Changing an antibody's interface with a halobacterial acetyltransferase

The antibody Fv in this study covered a patch of helices and loops, along with a small part of a strand, on an amino-acid N-acetyltransferase from Halobacteria. This surface mixed arginines and acidic side chains with prolines and serines.

Target sequence: MGSVTLHLAEGDLDYAERLLSRSDLPVEDITASPVEMYYATAAAERIGIGGLEEYGDVGLLRSVVVEPSKRGQGYGSMLCESLETIARDRGVETLYLLTTTASDFFASEGYTTVERSIAPDAVQNTTEFGELCPSTAVCMRKTL

Starting antibody: VH: EVQLVESGGGLIQPGGSLRLSCAASGLIFSLVRISWVRQAPGKGLEWVSVIDVGGKTKYADSVKGRFTISRDNSKNTLYLQMNSLRAEDTAVYYCARLSIDTSSWGQGTLVTVSS VL: DIQMTQSPSSLSASVGDRVTITCQASQDIDHYLNWYQQKPGKAPKLLIYDASFLQTGVPSRFSGSGSGTDFTFTISSLQPEDIATYYCQQDFGFPWTFGQGTRLEIK

The two are predicted to dock like this:
């Protein structure tokens, strides 16, 4: 079983933007939002990306994508666990996310569904919550 | 099941205008990026334009300034407004959702630009 | 723009033959190369994504390989239903571009 290593994508957003675009996901705001984007490697190959926005002890997990050719190997769980570890080490106590297609996956990762309206104001005021995701997206959270 | 159905094609004179529509079903339209791709008779495929989830648009150089892509999420419909049409715009126009391992195409609608 | 050059433009082969089509990109596009099949009067159908991964439901006689600038599409044993035009397409960056196509005929 390979291990996953995260790399801060500062100055190397091309991979993240390309993977998001190819995955039919929003791209435009990752340069304008306070998101730290990471790319992940296993066995020296890039396998995916994920983003973390911090708001004190609350965080927003976003833009988590595994390369389609790398899916089904547990990399999604490893990627999420690694991002959660980074967030926890920085003092984040609760992570929020919005998803339309992956709620079962995040439930298996320990996230629970909550009403959007009970998310903290800092999270609700993000571009992800206010502009990019439709009313049908599910809000989930996990205590770290 | 995803269905994309184009309409609005027809015969038009050079310099004329035409608006294509693409009705989508079987997907959450507001969450997908949708493209127009065209194919001149007997020729290859050419990407024309795309509109993303946030409404940002991109165009091939060959149509920039003349074509406008738009979407109405409340009607699950994609549009292509084509102005200042030229003979070289003659093609079957496809509405397409193109993702890494998922591809959905309509049946196409023919636009013929001829005197 | 990233230009995609296919070779050959057309070919004829017999049922059972191994068929090879190549595609060259004008710059390094990593593995971000797709192969489409288009039968007459129909919309294109995705066969292979990320250079070498078969789309669900695509027969195993189809395969793809390559990375960087040079890519190969292979039909290991040509069948009558494989009469079509084949296109490579890069999704490395906008504008997305297609090769000019390869028309495949059965002798």
């Amino acid at each position: 079983m390979g291990s996953v290593t995260l790399h801060l994508a500062e100055g190397d957003l091309d991979y993240a933007e390309r993977l998001l675009s190819r995955s039919d996901l929003p791209v435009e705001d990752i340069t304008a939002s306070p998101v730290e984007m990471y790319y992940a490697t296993a066995a020296a190959e890039r396998i995916g990306i994920g983003g973390l926005e911090e708001y004190g002890d609350v965080g927003l997990l976003r833009s988590v994508v595994v390369e389609p050719s790398k899916r089904g190997q547990g990399y999604g769980s490893m990627l999420c666990e690694s991002l959660e570890t980074i967030a926890r080490d920085r003092g984040v106590e609760t992570l929020y996310l919005l998803t339309t297609t992956a709620s079962d996956f995040f439930a298996s990762e320990g996230y629970t569904t909550v009403e959007r309206s009970i998310a903290p104001d800092a999270v609700q005021n993000t571009t992800e919550f206010g502009e990019l995701c439709p009313s049908t997206a599910v809000c989930m959270r996990k205590t770290l | 099941e995803v269905q994309l159905v184009e309409s609005g094609g027809g015969l038009i004179q050079p310099g004329g205008s035409l608006r294509l529509s693409c009705a989508a079903s079987g997907l959450i339209f507001s969450l997908v990026r949708i493209s127009w791709v065209r194919q001149a008779p007997g020729k290859g495929l050419e990407w024309v334009s795309v509109i993303d989830v946030g409404g940002k648009t991109k165009y091939a150089d060959s149509v920039k300034g003349r074509f406008t892509i738009s979407r109405d999420n409340s009607k699950n419909t994609l549009y292509l407004q084509m102005n200042s049409l030229r003979a070289e715009d003659t093609a079957v126009y496809y509405c397409a959702r193109l993702s890494i391992d998922t591809s959905s195409w309509g049946q196409g609608t023919l636009v013929t630009v001829s005197s | 723009d990233i230009q995609m050059t296919q070779s050959p433009s057309s070919l004829s082969a017999s049922v059972g033959d191994r068929v090879t089509i190549t595609c060259q990109a004008s710059q390094d596009i990593d593995h971000y190369l797709n192969w489409y099949q288009q039968k007459p009067g129909k919309a294109p159908k995705l066969l292979i994504y990320d250079a070498s991964f078969l789309q669900t439901g695509v027969p195993s006689r189809f395969s793809g390989s390559g990375s960087g600038t040079d890519f190969t599409f292979t039909i290991s044993s040509l069948q009558p239903e494989d009469i079509a035009t084949y296109y490579c397409q890069q999704d490395f960056g906008f504008p997305w571009t297609f090769g000019q196509g390869t028309r495949l005929e059965i002798k």

All structures and outcomes were computed rather than measured, with each effect reflecting how a structure prediction model rated the interface. Numbering runs sequentially along each chain. Antibody residues are labelled heavy or light, and all others belong to the target. The starting antibody served as the first lead.

The first design put arginine in place of heavy Ile100, a CDR-H3 residue that rested against target Arg22 and Pro68 and shared a backbone hydrogen bond with Arg22. It was predicted to bind more weakly and was dropped. The complex could not be modelled reliably, so repulsion from Arg22 is only a possible explanation.

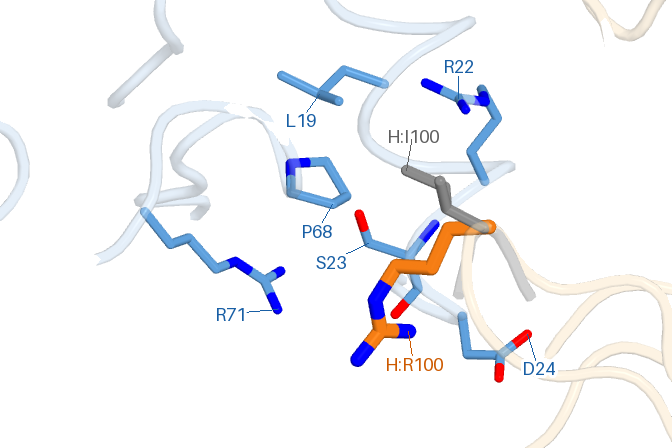
Arginine (orange) in place of heavy Ile100 (gray), with target residues (blue) including Arg22, Asp24 and Pro68. The close-ups each come from a single predicted structure, whose polar contacts are dashed; the text follows the consensus of the predictions, so the two can differ.

Next came lysine in place of light Phe92 in CDR-L3, whose ring lay against target Arg18. Computed binding went down, and phenylalanine stayed. No dependable arrangement emerged, but a flat, neutral ring plausibly suited Arg18 better than another positive charge did.

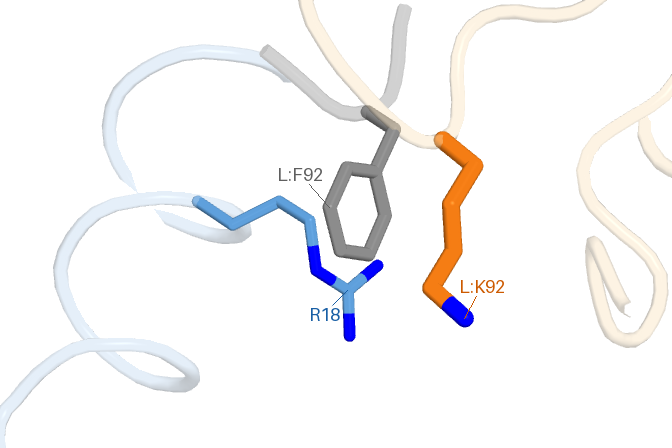
Lysine in place of light Phe92, beside target Arg18.

Leucine was then tried in place of light Phe53 in CDR-L2, which touched target Ser69. The design ranked better and became the current lead. Leucine reached Pro68 as well as Ser69, while light His31 and light Tyr32 gained contacts with Glu67, and heavy Ser99 hydrogen-bonded to Asp24. The smaller, branched side chain probably fitted this helical turn more closely.

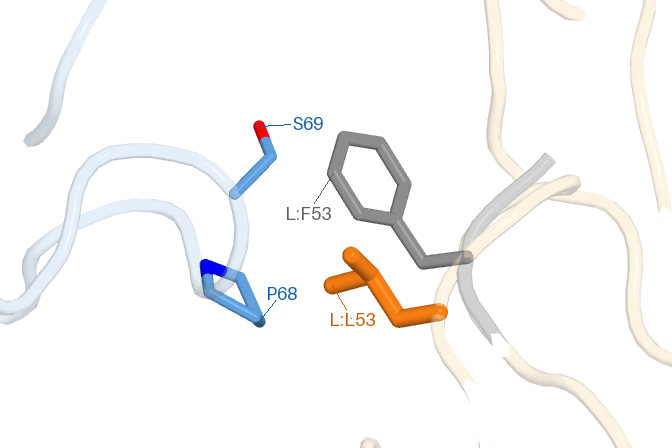
Leucine in place of light Phe53, with target Pro68 and Ser69.

The following design had glutamate in place of light Asp30 in CDR-L1, which only grazed target Arg46. Predicted affinity increased, and the change was kept. Glutamate formed a salt bridge with Arg46, suggesting that its extra methylene brought the charge within reach. This apparently outweighed the loss of heavy-chain contacts with Arg22 and Pro68.

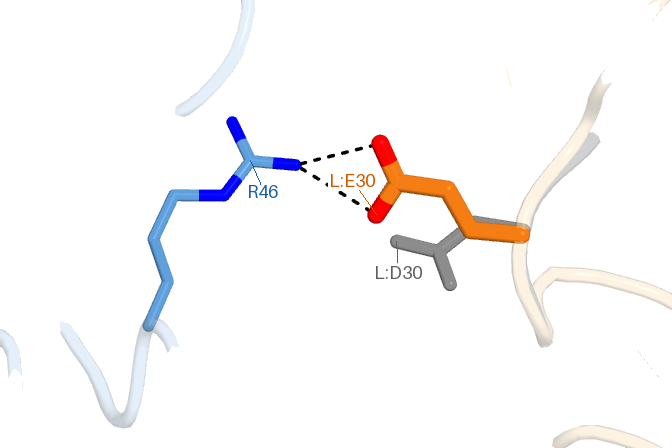
Glutamate in place of light Asp30, with target Arg46.

One design combined histidine in place of heavy Asp52, tryptophan in place of light Asn34 and glutamine in place of light Asp50. Heavy Asp52 had hydrogen-bonded to the backbone of target Val27, and light Asn34 had brushed Arg22. Light Asp50 had formed a salt bridge with Arg22 while touching Pro68 and lying near the like-charged Glu67. The design ranked far worse and was discarded. It gave no trustworthy model of the complex. Removing a countercharge from Arg22 while crowding it with tryptophan may have hurt, but no single change could be blamed.

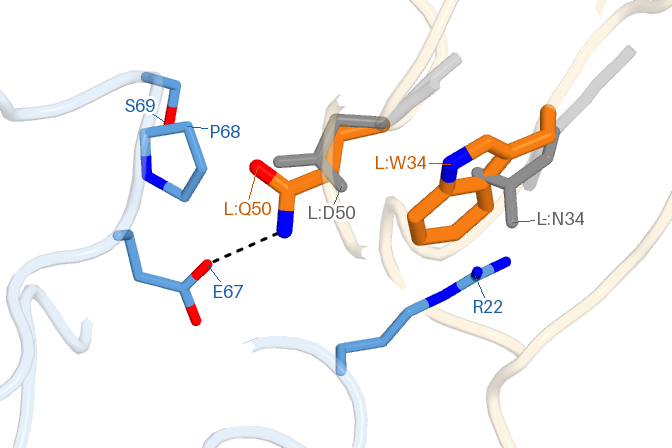
Glutamine in place of light Asp50 and tryptophan in place of light Asn34, near target Arg22, Glu67 and Pro68.

Another combination placed isoleucine at heavy Phe29, glutamate at heavy Leu31 and alanine at heavy Ile100. The phenylalanine had no lasting target contact, the leucine lay against Pro134, and the isoleucine held Arg22 through packing and a backbone hydrogen bond. This design was predicted to bind more tightly, and all three changes entered the current lead. The new residues kept the same contacts, while heavy Val32 settled against Asp24 and heavy Arg33 regained hydrogen bonds to Ser21 and Asp24. CDR-H1 may have become better seated, although the credit could not be divided.

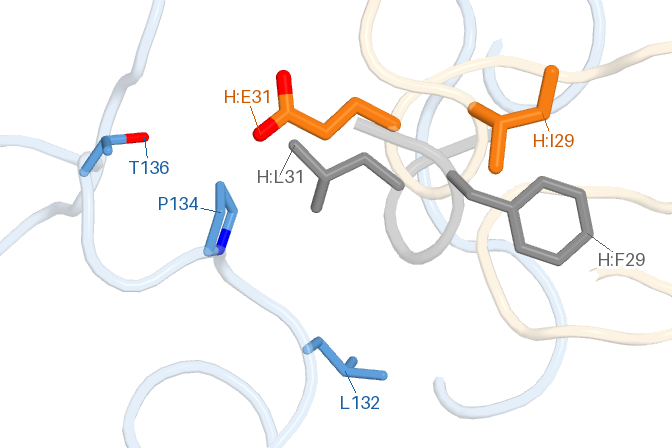
Glutamate in place of heavy Leu31 and isoleucine in place of heavy Phe29, with target Leu132, Pro134 and Thr136.

Methionine in place of heavy Leu98 altered a CDR-H3 position with no consistent target contact. Predicted affinity was essentially unchanged, so leucine remained. Methionine did not engage the target either, and a hydrogen bond gained between heavy Ser99 and Asp24 brought no evident benefit.

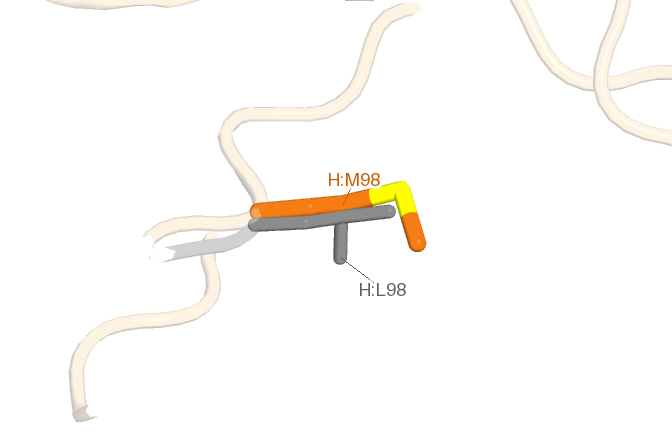
Methionine in place of heavy Leu98, with no target residue near enough to show.

The next design carried asparagine in place of heavy Val32, leucine in place of heavy Val53 and tyrosine in place of heavy Asp101. Both valines had touched target Asp24, with heavy Val53 also covering Leu25 and Pro26, and the aspartate had formed a salt bridge with Arg71. Together the changes were predicted to weaken binding, and none was kept. Both valine replacements only skimmed the target loop, tyrosine lay on Pro68 without the Arg71 bridge, and heavy Arg97 lost its salt bridge to Asp24. Looser packing and lost charge pairs could each have contributed.

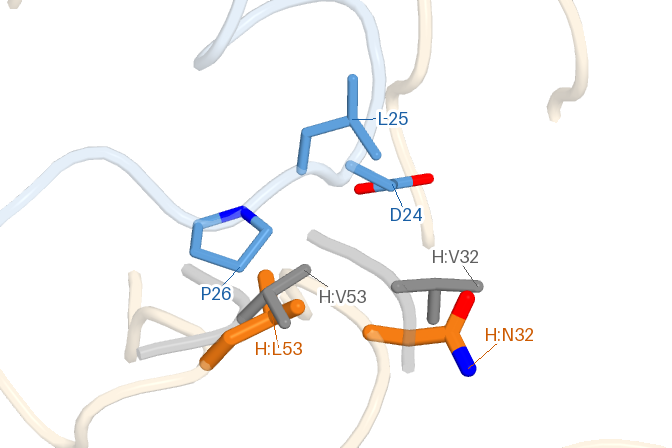
Leucine in place of heavy Val53 and asparagine in place of heavy Val32, with target Asp24, Leu25 and Pro26.

Phenylalanine was then put back in place of light Leu53, which contacted target Pro68 and Ser69. Predicted affinity decreased, and leucine was retained. The ring touched only Ser69, and light His31 lost its hydrogen bond to Glu67, supporting the idea that leucine fitted this turn better.

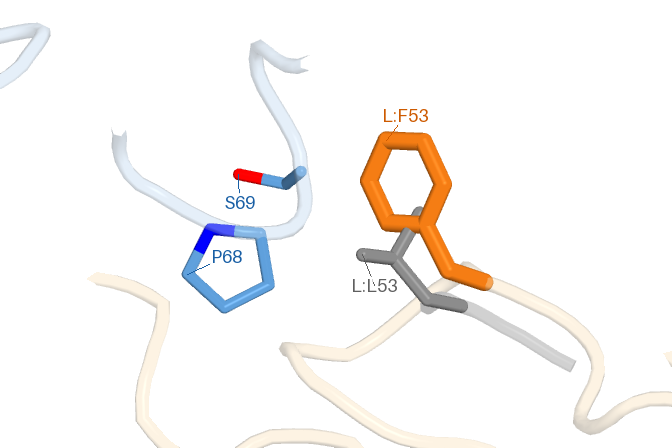
Phenylalanine in place of light Leu53, with target Pro68 and Ser69.

Arginine was tried in place of heavy Ser99, which made only glancing contact with target Arg22 and Asp24. The design ranked about the same, leaving the current lead as it was. Arginine formed a salt bridge with Asp24, but heavy Arg33 lost its hydrogen bond to Ser21 and heavy Val53 lost contact with Leu25. The gains and losses may have cancelled.

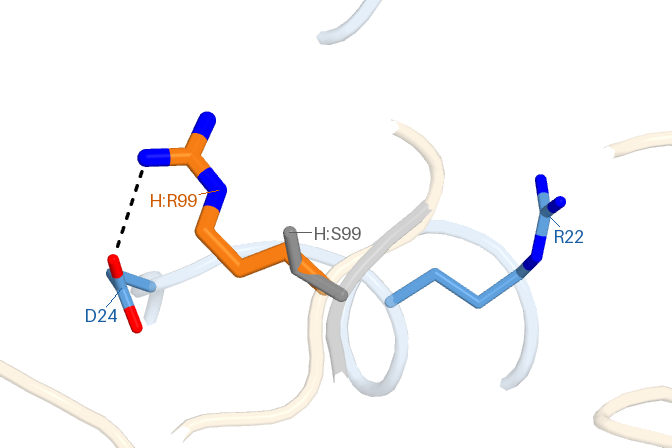
Arginine in place of heavy Ser99, with target Arg22 and Asp24.

Isoleucine in place of light Leu53 again varied the side chain lying on target Pro68 and Ser69. Computed binding held steady, and leucine stayed. Isoleucine kept both contacts, suggesting that size and aliphatic character mattered more than the position of the branch.

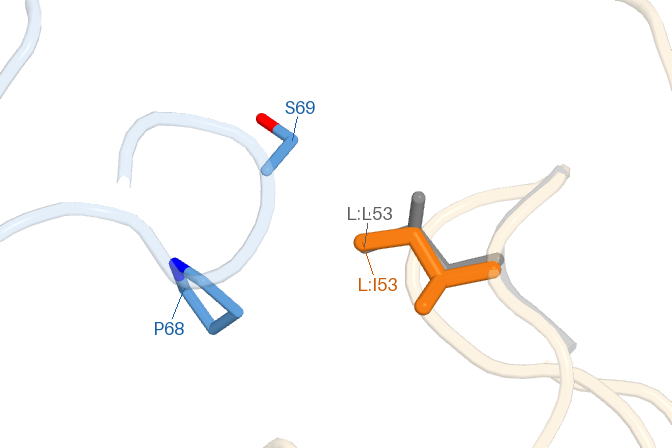
Isoleucine in place of light Leu53, with target Pro68 and Ser69.

Leucine then went in place of light Trp96, a CDR-L3 residue with no persistent target contact in the current lead. The change was predicted to strengthen binding and was carried forward. Leucine also stayed clear of the target, but light Asp91 recovered its packing against Arg22. Removing bulk may have let the loop settle, though the contacts did not clearly explain the gain.

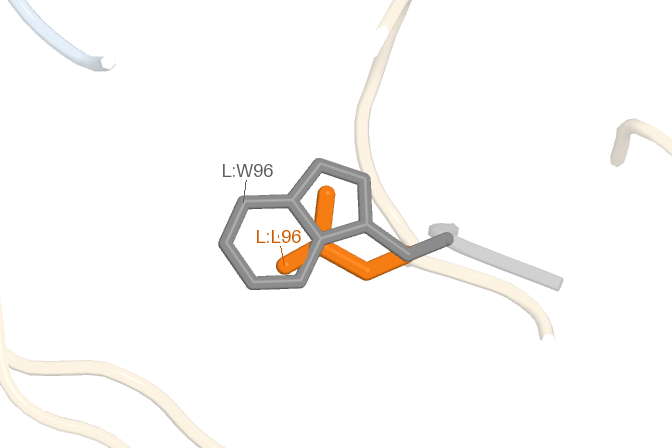
Leucine in place of light Trp96, with no target residue near enough to show.

A further design brought phenylalanine in place of heavy Glu31 and aspartate in place of both heavy Ala100 and light Phe92. The glutamate had touched target Pro134 and hydrogen-bonded to Thr136. Heavy Ala100 and light Phe92 had lain against Arg22 and Arg18 respectively, each adding a backbone hydrogen bond. Computed binding went down sharply, and the design was set aside. Each new aspartate formed a salt bridge with its neighbouring arginine, yet the bridges from light Asp50 to Arg22 and from heavy Asp101 to Arg71 disappeared. So did the Thr136 hydrogen bond and the aromatic packing on Arg18. The added charges may have disrupted an existing network, though the individual effects were not separated.

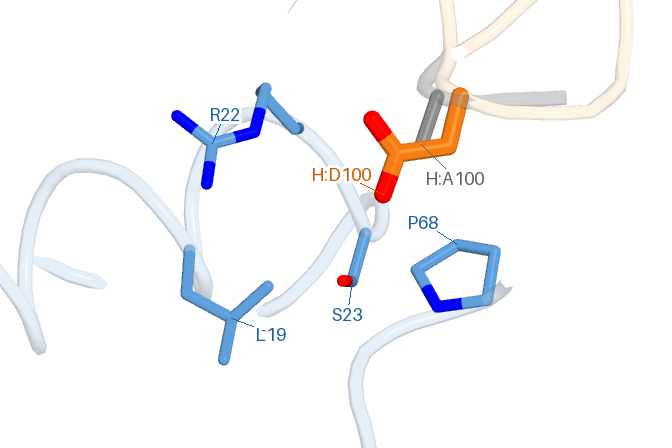
Aspartate in place of heavy Ala100, with target Leu19, Arg22, Ser23 and Pro68.

Asparagine was also tried in place of light Leu53, the partner of target Pro68 and Ser69. It ranked worse and was not adopted. Asparagine scarcely reached Ser69, light His31 lost its bond to Glu67, and heavy Glu31 lost its contacts with Pro134 and Thr136. A polar amide of similar size apparently could not reproduce leucine's nonpolar fit.

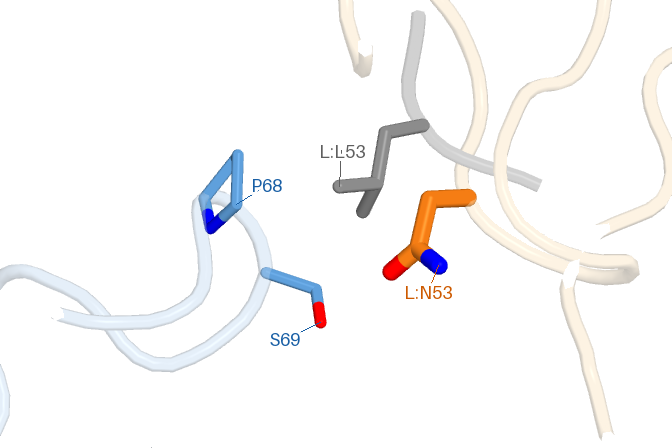
Asparagine in place of light Leu53, with target Pro68 and Ser69.

The best design overall carried heavy Ile29, Glu31 and Ala100 with light Glu30, Leu53 and Leu96. It ranked far better than the starting antibody, and its interface was predicted with confidence.

Final antibody: VH: EVQLVESGGGLIQPGGSLRLSCAASGLIISEVRISWVRQAPGKGLEWVSVIDVGGKTKYADSVKGRFTISRDNSKNTLYLQMNSLRAEDTAVYYCARLSADTSSWGQGTLVTVSS VL: DIQMTQSPSSLSASVGDRVTITCQASQDIEHYLNWYQQKPGKAPKLLIYDASLLQTGVPSRFSGSGSGTDFTFTISSLQPEDIATYYCQQDFGFPLTFGQGTRLEIK

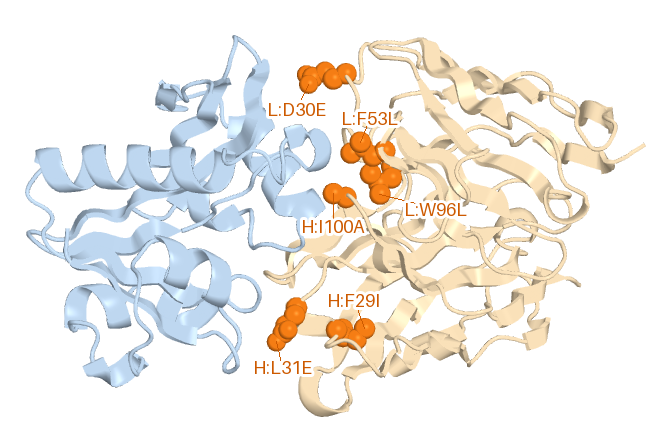
The final complex, with the target pale blue, the antibody pale orange and the side chains that differ from the start as orange spheres.

The predictions favored a binder that met this target's arginines with well-placed acids and rings. Light Asp50 and Asp91 paired with target Arg22, heavy Asp101 with Arg71, and the longer light Glu30 with Arg46, while light Tyr32 and Phe92 lay against target Arg18. The stretch from Ser21 to Glu28 was held by compact valines at heavy positions 32 and 53 and by basic side chains at heavy positions 33, 56 and 97. Pro68 and Ser69 favored a medium aliphatic residue at light position 53, and leucine was preferred to tryptophan at light position 96. Glutamate at heavy position 31 and alanine at heavy position 100 were supported only as part of a combination.

The predictions argued against positive charge at heavy position 100 or light position 92, and against phenylalanine or asparagine at light position 53. They also gave no advantage to designs that gained salt bridges while giving up established contacts.